# Editing a nanobody against a Nocardia YwqK family antitoxin

The target, a Nocardia YwqK family antitoxin or possibly one domain of it: MTETARIFSLNGDEMLRVNAEELVEADYDDKYDFYYQGQPFTGEMIETTSDGEMIGVTTYRDGVPDGPEREWYPDGSLRLEGQSKNGDPVGEWREWHPNGQISRQQRFGTGGVSLWQKHWDENGQLIWDTED

The starting nanobody: QVQLVESGGGSVQAGGSLRLSCAASGYLFRYNVVAWFRQAPGKGDERVAVIKTRFGKTNYADSVKGRFTISQDNAKNTVYLQMNSLKPEDTALYYCASGPYYSRDEDDWNWGQGTQVTVSS

Co-folded model of the target and the binder:
């Protein structure tokens, strides 16, 4: 499918959902990731497999991540979840192995500063942890 | 705090190849910049290759374009520098660094210790 979907809230919220293939990638030196119709992208960028299965959604505002981000394995299980504000990661970010075991957890503070992270192997064994 | 460890350096004759690795002790956040720098004797630092990890966007110094390739393996938490068609002027201490993805103060970049590459005639 090649069409851009639009999602509107009756309370005035407008959310544009665009497949990443329809966005214009910025050059390395640009401060934005994507442009859409000549402007830094605002909306939800979606990523799909070649079969059209949605495997990622990233919320953008003015060309950088702002809001929720999620990814899925092709079977629909969650792979990654987190959120950003003005390009900075905030709160907790989590990733999972394909078998559903948590693979990584990272917490961010003010200004996107990483406070701590942990990661586990596929058997649930902790294999790395920052101390505090 | 993520620590970066380089490996893969060594001696090779001109025309040869080497692959350097930059392994992180923790996970590199998906929105990160990883760069390879080199310092040759009597010269300043040169950034030879850089990758923005989220979408794999790369950039190269003119001196290495077409010969060096930066890449990432997120499962191994590692960034590579494939160096082909090596020349004596590529002799240098090579080291990696990582820093923030969206144009922020670079005071918090993480730096590796380096791995020596020597290319003989």
């Amino acid at each position: 499918m090649t069409e851009t979907a639009r999602i509107f809230s009756l309370n005035g919220d407008e959310m544009l959902r665009v497949n990443a293939e329809e966005l214009v990638e910025a050059d390395y030196d640009d401060k934005y990731d994507f442009y859409y119709q000549g402007q830094p992208f605002t909306g939800e960028m979606i990523e799909t497999t070649s079969d059209g299965e949605m495997i990622g959604v990233t919320t953008y505002r003015d060309g950088v991540p702002d809001g929720p981000e999620r990814e899925w394995y092709p079977d629909g299980s969650l792979r990654l979840e987190g959120q950003s504000k003005n390009g900075d990661p905030v709160g907790e970010w989590r990733e999972w192995h394909p078998n559903g075991q948590i693979s990584r957890q990272q917490r961010f503070g003010t200004g996107g500063v990483s406070l701590w992270q942990k990661h586990w192997d596929e058997n649930g064994q902790l294999i790395w942890d920052t101390e505090d | 705090q993520v620590q970066l460890v380089e490996s893969g350096g060594g001696s090779v004759q001109a025309g040869g190849s080497l692959r350097l690795s930059c392994a992180a002790s923790g996970y590199l956040f998906r929105y990160n910049v990883v760069a390879w720098f080199r310092q040759a004797p009597g010269k300043g630092d040169e950034r030879v290759a850089v990758i923005k990890t989220r979408f794999g966007k790369t950039n190269y110094a003119d001196s290495v374009k077409g010969r060096f390739t930066i890449s990432q393996d997120n499962a191994k938490n590692t960034v590579y520098l494939q160096m082909n068609s090596l020349k004596p002027e590529d002799t240098a201490l090579y080291y990696c660094a990582s820093g923030p993805y969206y144009s922020r103060d670079e005071d918090d970049w993480n730096w590796g210790q380096g791995t020596q590459v020597t290319v003989s005639s």

Numbering runs sequentially along each chain. The site spanned target strands bearing E47, E69, E71 and W93, and neighbouring loops, including the stretch from E25 to F34. All structures and binding outcomes here were computed, and none was measured.

## R54->W and Y101->K

We begin with R54->W in CDR2 and Y101->K in CDR3. R54 formed salt bridges with target E47, E69 and E71 and a hydrogen bond to T58, while Y101 grazed target D33. According to the prediction, the pair made the binder far worse at holding the target. No reliable pose emerged. Losing the charge facing those glutamates probably hurt, though neither edit was tested alone.

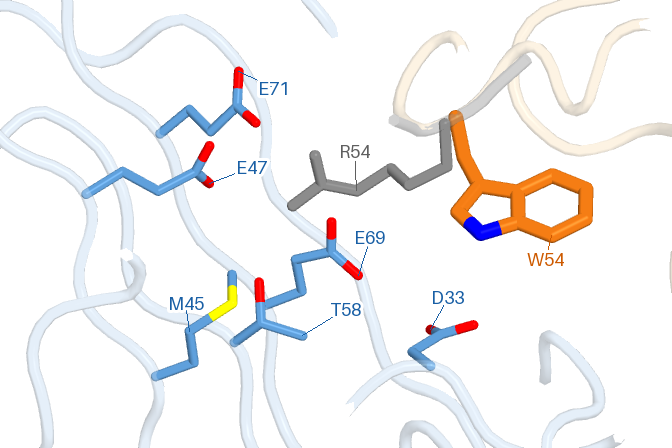
R54->W overlaid on the parent pose near target E47, E69 and E71, with the old side chain gray, the new orange and target residues blue. These views use one predicted model apiece and draw its polar contacts as dashes; the description keeps to bonds found in a majority of the models.

## Y31->S

Y31->S replaced a CDR1 tyrosine that lay against target P65 and hydrogen-bonded to E69. The edit was predicted to be detrimental to binding. Serine only brushed target E71, R79 and L80, and the pose shifted, with binder Y27 and F29 losing some packing. Serine was probably too short to hold the original arrangement.

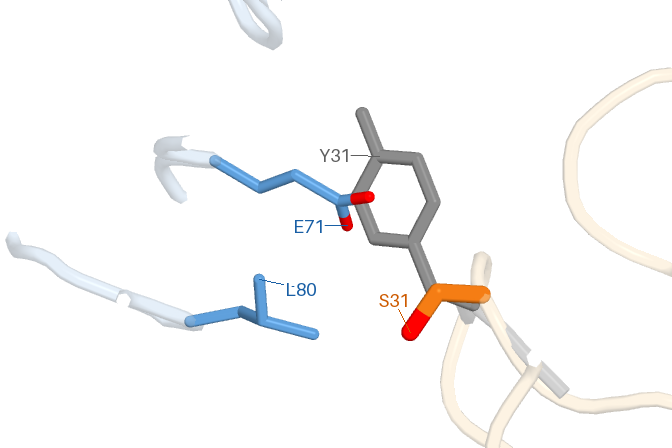
Y31->S near target E71 and L80, with the old binder overlaid on the new pose.

## R30->I and Y101->W

This variant combined R30->I in CDR1 with Y101->W. R30 paired with target E69 and E71 and packed against L80, close to the like-charged R79; Y101 skimmed target D33. Engineered into the parent sequence, the edits loosened predicted binding. Isoleucine kept only the L80 contact, and tryptophan still hardly reached D33. The lost salt bridges were the likelier cause, although the edits came together.

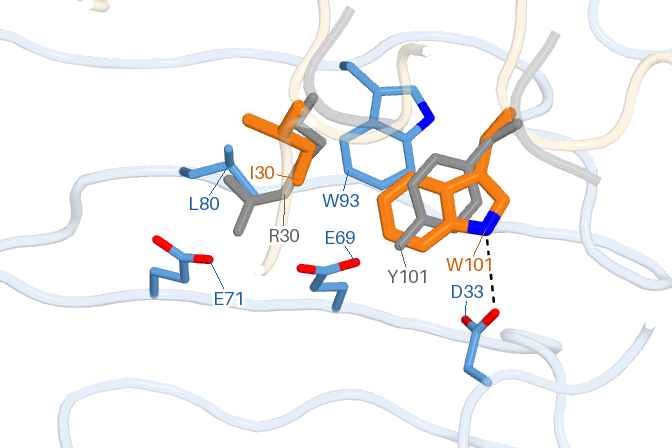
R30->I and Y101->W with target D33, E69, E71 and L80.

## F29->W

F29->W enlarged a CDR1 ring resting on target P89, W93 and F108. By the prediction, the binder was no better or worse at holding the target. Tryptophan kept those partners and added target Q106, while binder K52 lost a hydrogen bond to the target's D30 backbone. This hydrophobic patch apparently accepted a larger ring without rewarding it.

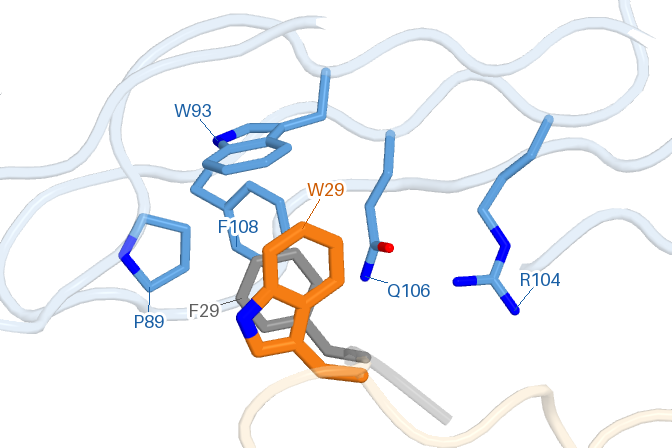
F29->W among target P89, W93, Q106 and F108.

## G26->D and F29->Y

Both G26->D and F29->Y lay in CDR1. G26 had glancing contact with target Q117, H119 and W128, and F29 sat on the hydrophobic patch. The pair was predicted to harm binding. Aspartate hydrogen-bonded to target Q117 and packed against W128, and tyrosine kept phenylalanine's partners. Binder K52 and F55 lost contacts, but similar losses accompanied neutral variants, leaving the decline unexplained.

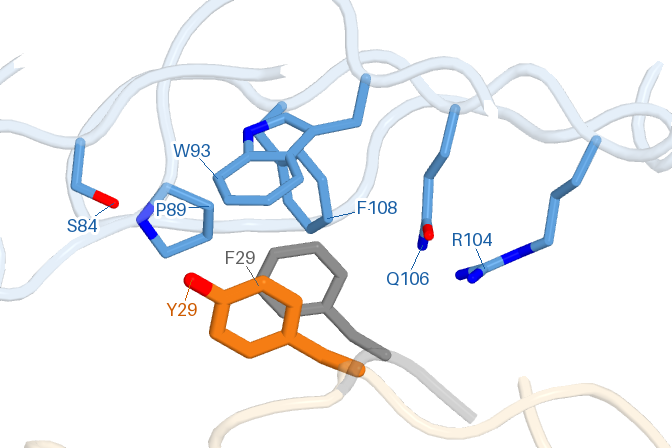
F29->Y beside target P89, W93 and F108.

## Y102->S

Y102->S shortened a CDR3 residue that hydrogen-bonded to target D33 and packed against V64, P65 and G87. In the model, it preserved binding. Serine gave up those contacts and hydrogen-bonded to target D88, suggesting that the ring was dispensable.

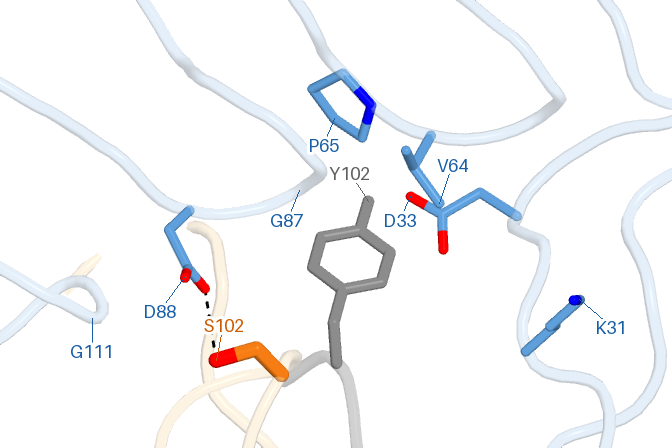
Y102->S near target D33, V64, G87 and D88.

## F55->G and Y102->G

F55->G and Y102->G removed two rings. F55, in CDR2, lay against target D33, F34 and M45, and Y102 occupied the spot beside target V64. The prediction had this variant holding the target far less well, and gave no dependable pose. Since serine was tolerated at 102, I would suspect the loss of F55, though two glycines might also have made the loops too flexible.

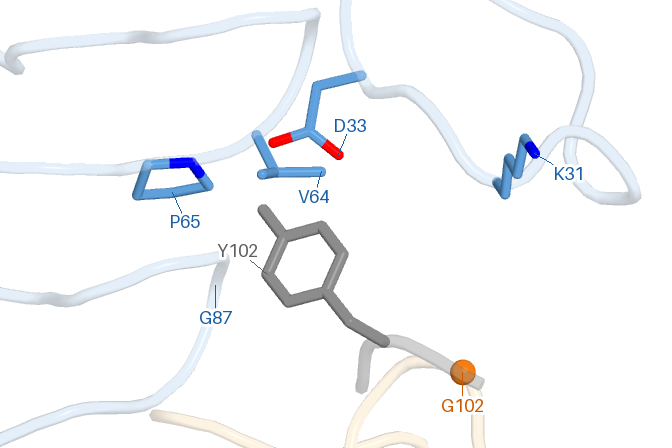
Y102->G overlaid on the parent pose beside target D33, V64, P65 and G87.

## V50->A

V50->A trimmed a CDR2 side chain that touched target Y28. The edit was predicted to benefit binding, and this variant became the parent sequence. Alanine still packed against that tyrosine, so the contacts did not explain the gain; perhaps the ring had more room.

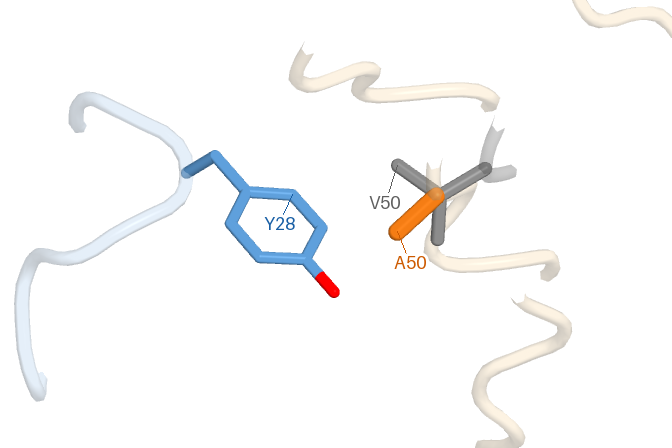
V50->A next to target Y28.

## N59->Y

N59->Y changed another CDR2 neighbour of target Y28. Built into the parent sequence, it left modelled binding about the same and was not kept. Tyrosine packed against the same target residue, so its extra surface apparently added little.

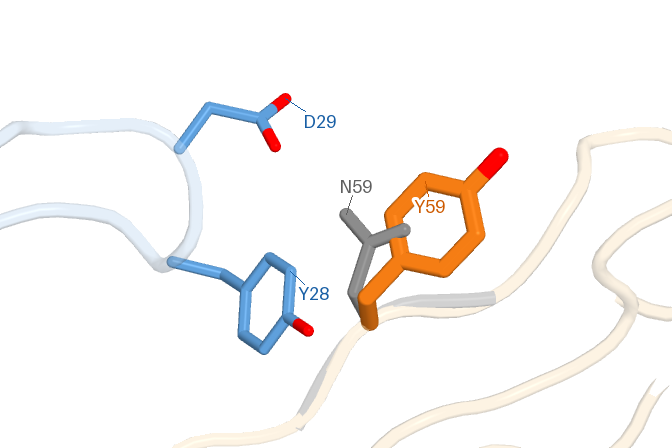
N59->Y beside target Y28 and D29.

## R54->E

R54->E reversed the charge that paired with target E47, E69 and E71. According to the prediction, the binder became far worse at holding the target. The salt bridges vanished, and the new glutamate sat near target E71. Attraction had presumably turned to repulsion, and here a single edit was responsible.

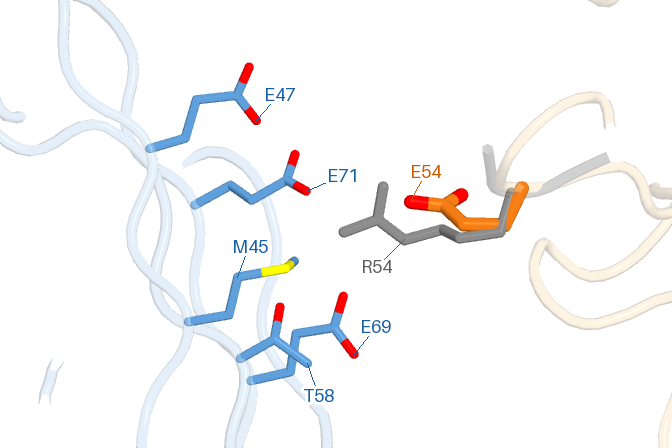
R54->E facing target E47, E69 and E71.

## Y102->H

Y102->H swapped the ring that hydrogen-bonded to target D33 and rested on V64 and G87. It was predicted to be neutral for binding. Histidine kept these contacts and added a hydrogen bond to the target's G87 backbone, while binder K57 lost one to target A26. The position again seemed tolerant of polar replacements.

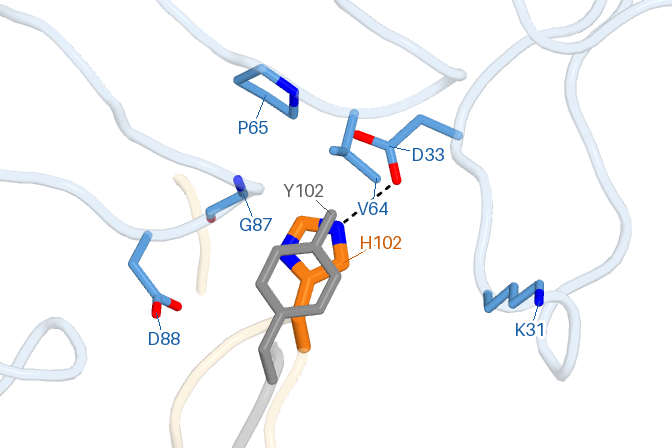
Y102->H with target D33, V64 and G87.

## V34->M and Y102->R

This variant carried V34->M in CDR1 and Y102->R. V34 had no consistent target contact, while Y102 touched target D33, V64 and G87. Together the edits tightened predicted binding, and both entered the parent sequence. Arginine formed a salt bridge with target D33 and kept the V64 and G87 packing. That charge pairing plausibly helped, but methionine, still without steady contact, could have contributed indirectly.

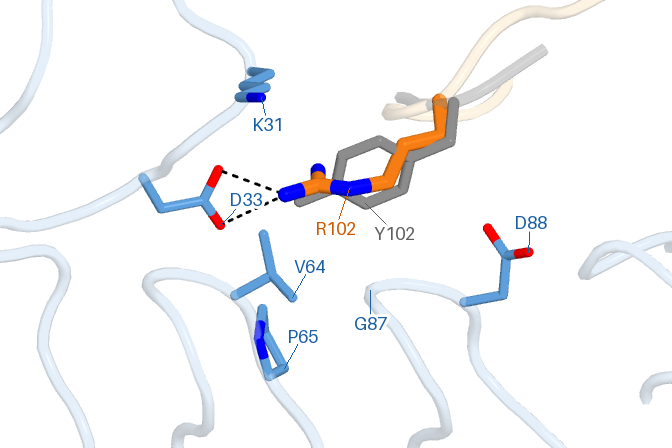
Y102->R with target D33, V64 and G87.

## Y31->R

Y31->R revisited the tyrosine touching target P65 and E69. By the prediction, the binder held the target better, and the edit joined the parent sequence. Arginine retained the P65 packing, formed a salt bridge with target E69 and hydrogen-bonded to S84. Binder R54 released target E69, while binder V33 and framework R47 gained contact with target Y28. Arginine probably supplied the reach that serine lacked, along with a complementary charge.

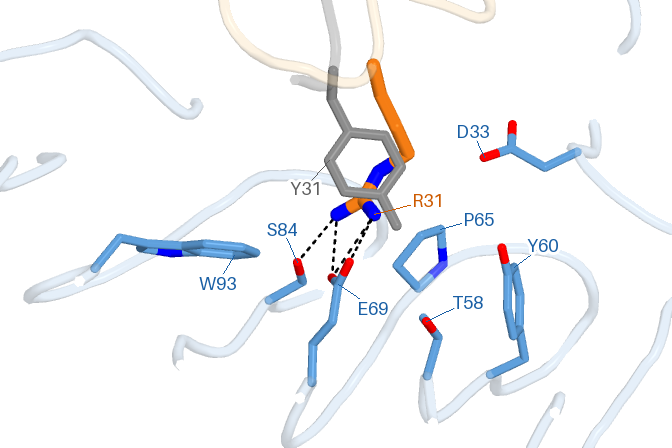
Y31->R among target P65, E69 and S84.

## R30->F

R30->F replaced the arginine that paired with target E69 and E71 and lay against L80. The edit was predicted to be detrimental to binding. Phenylalanine packed against target L80 and W93 but lost both salt bridges, and the contacts around target Y28 rearranged. As with isoleucine, hydrophobic packing seemed a poor substitute for charge.

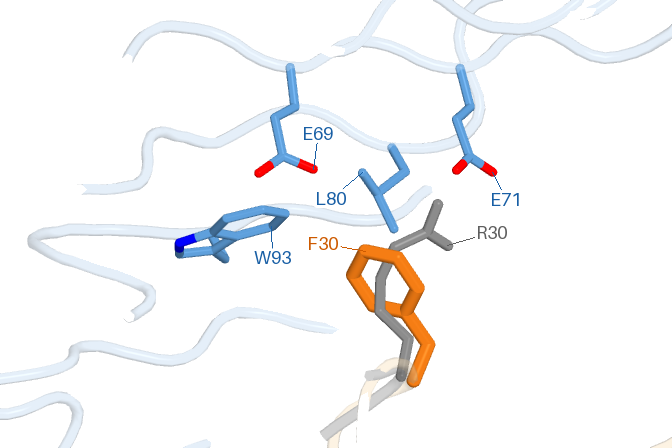
R30->F near target E69, E71, L80 and W93.

## R31->I and R54->N

R31->I and R54->N removed two positive charges. R31 engaged target P65, E69 and S84, and R54 paired with target E47 and E71. Introduced into the parent sequence, the edits greatly loosened modelled binding. The pose shifted, isoleucine settled on target P89 and W93, and asparagine found no steady partner. Losing salt bridges at both positions was the likely reason, with each edit's share unknown.

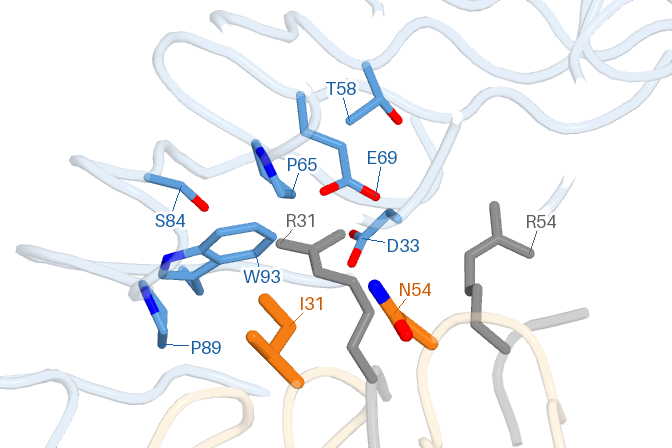
R31->I and R54->N with target P65, E69, P89 and W93.

## What this target wants

The best design carried Y31->R, V34->M, V50->A and Y102->R. It had a confidently modelled interface and was predicted to bind far better than the starting nanobody.

Its sequence: QVQLVESGGGSVQAGGSLRLSCAASGYLFRRNVMAWFRQAPGKGDERVAAIKTRFGKTNYADSVKGRFTISQDNAKNTVYLQMNSLKPEDTALYYCASGPYRSRDEDDWNWGQGTQVTVSS

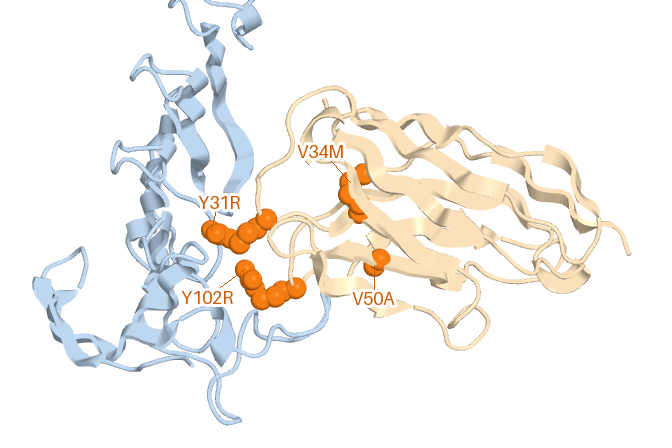
The whole final complex, with the target pale blue, the binder pale orange and the changed side chains as orange spheres.

The predictions favor arginines at binder positions 30, 31 and 54, facing the target's E47, E69 and E71. They also favor arginine at 102, beside target D33, though it was tested only with M34.

Around these charges, the models support an aromatic ring at binder position 29 against target P89, W93 and F108, and a small alanine at 50 against target Y28. Binder F55, on target F34 and M45, looks worth keeping, though it was never changed alone. Larger rings at binder positions 29 and 59 offered no predicted gain.

The predictions argue against hydrophobic replacements for R30, serine at 31 and, most strongly, giving up R54: every variant that did so had far weaker computed binding.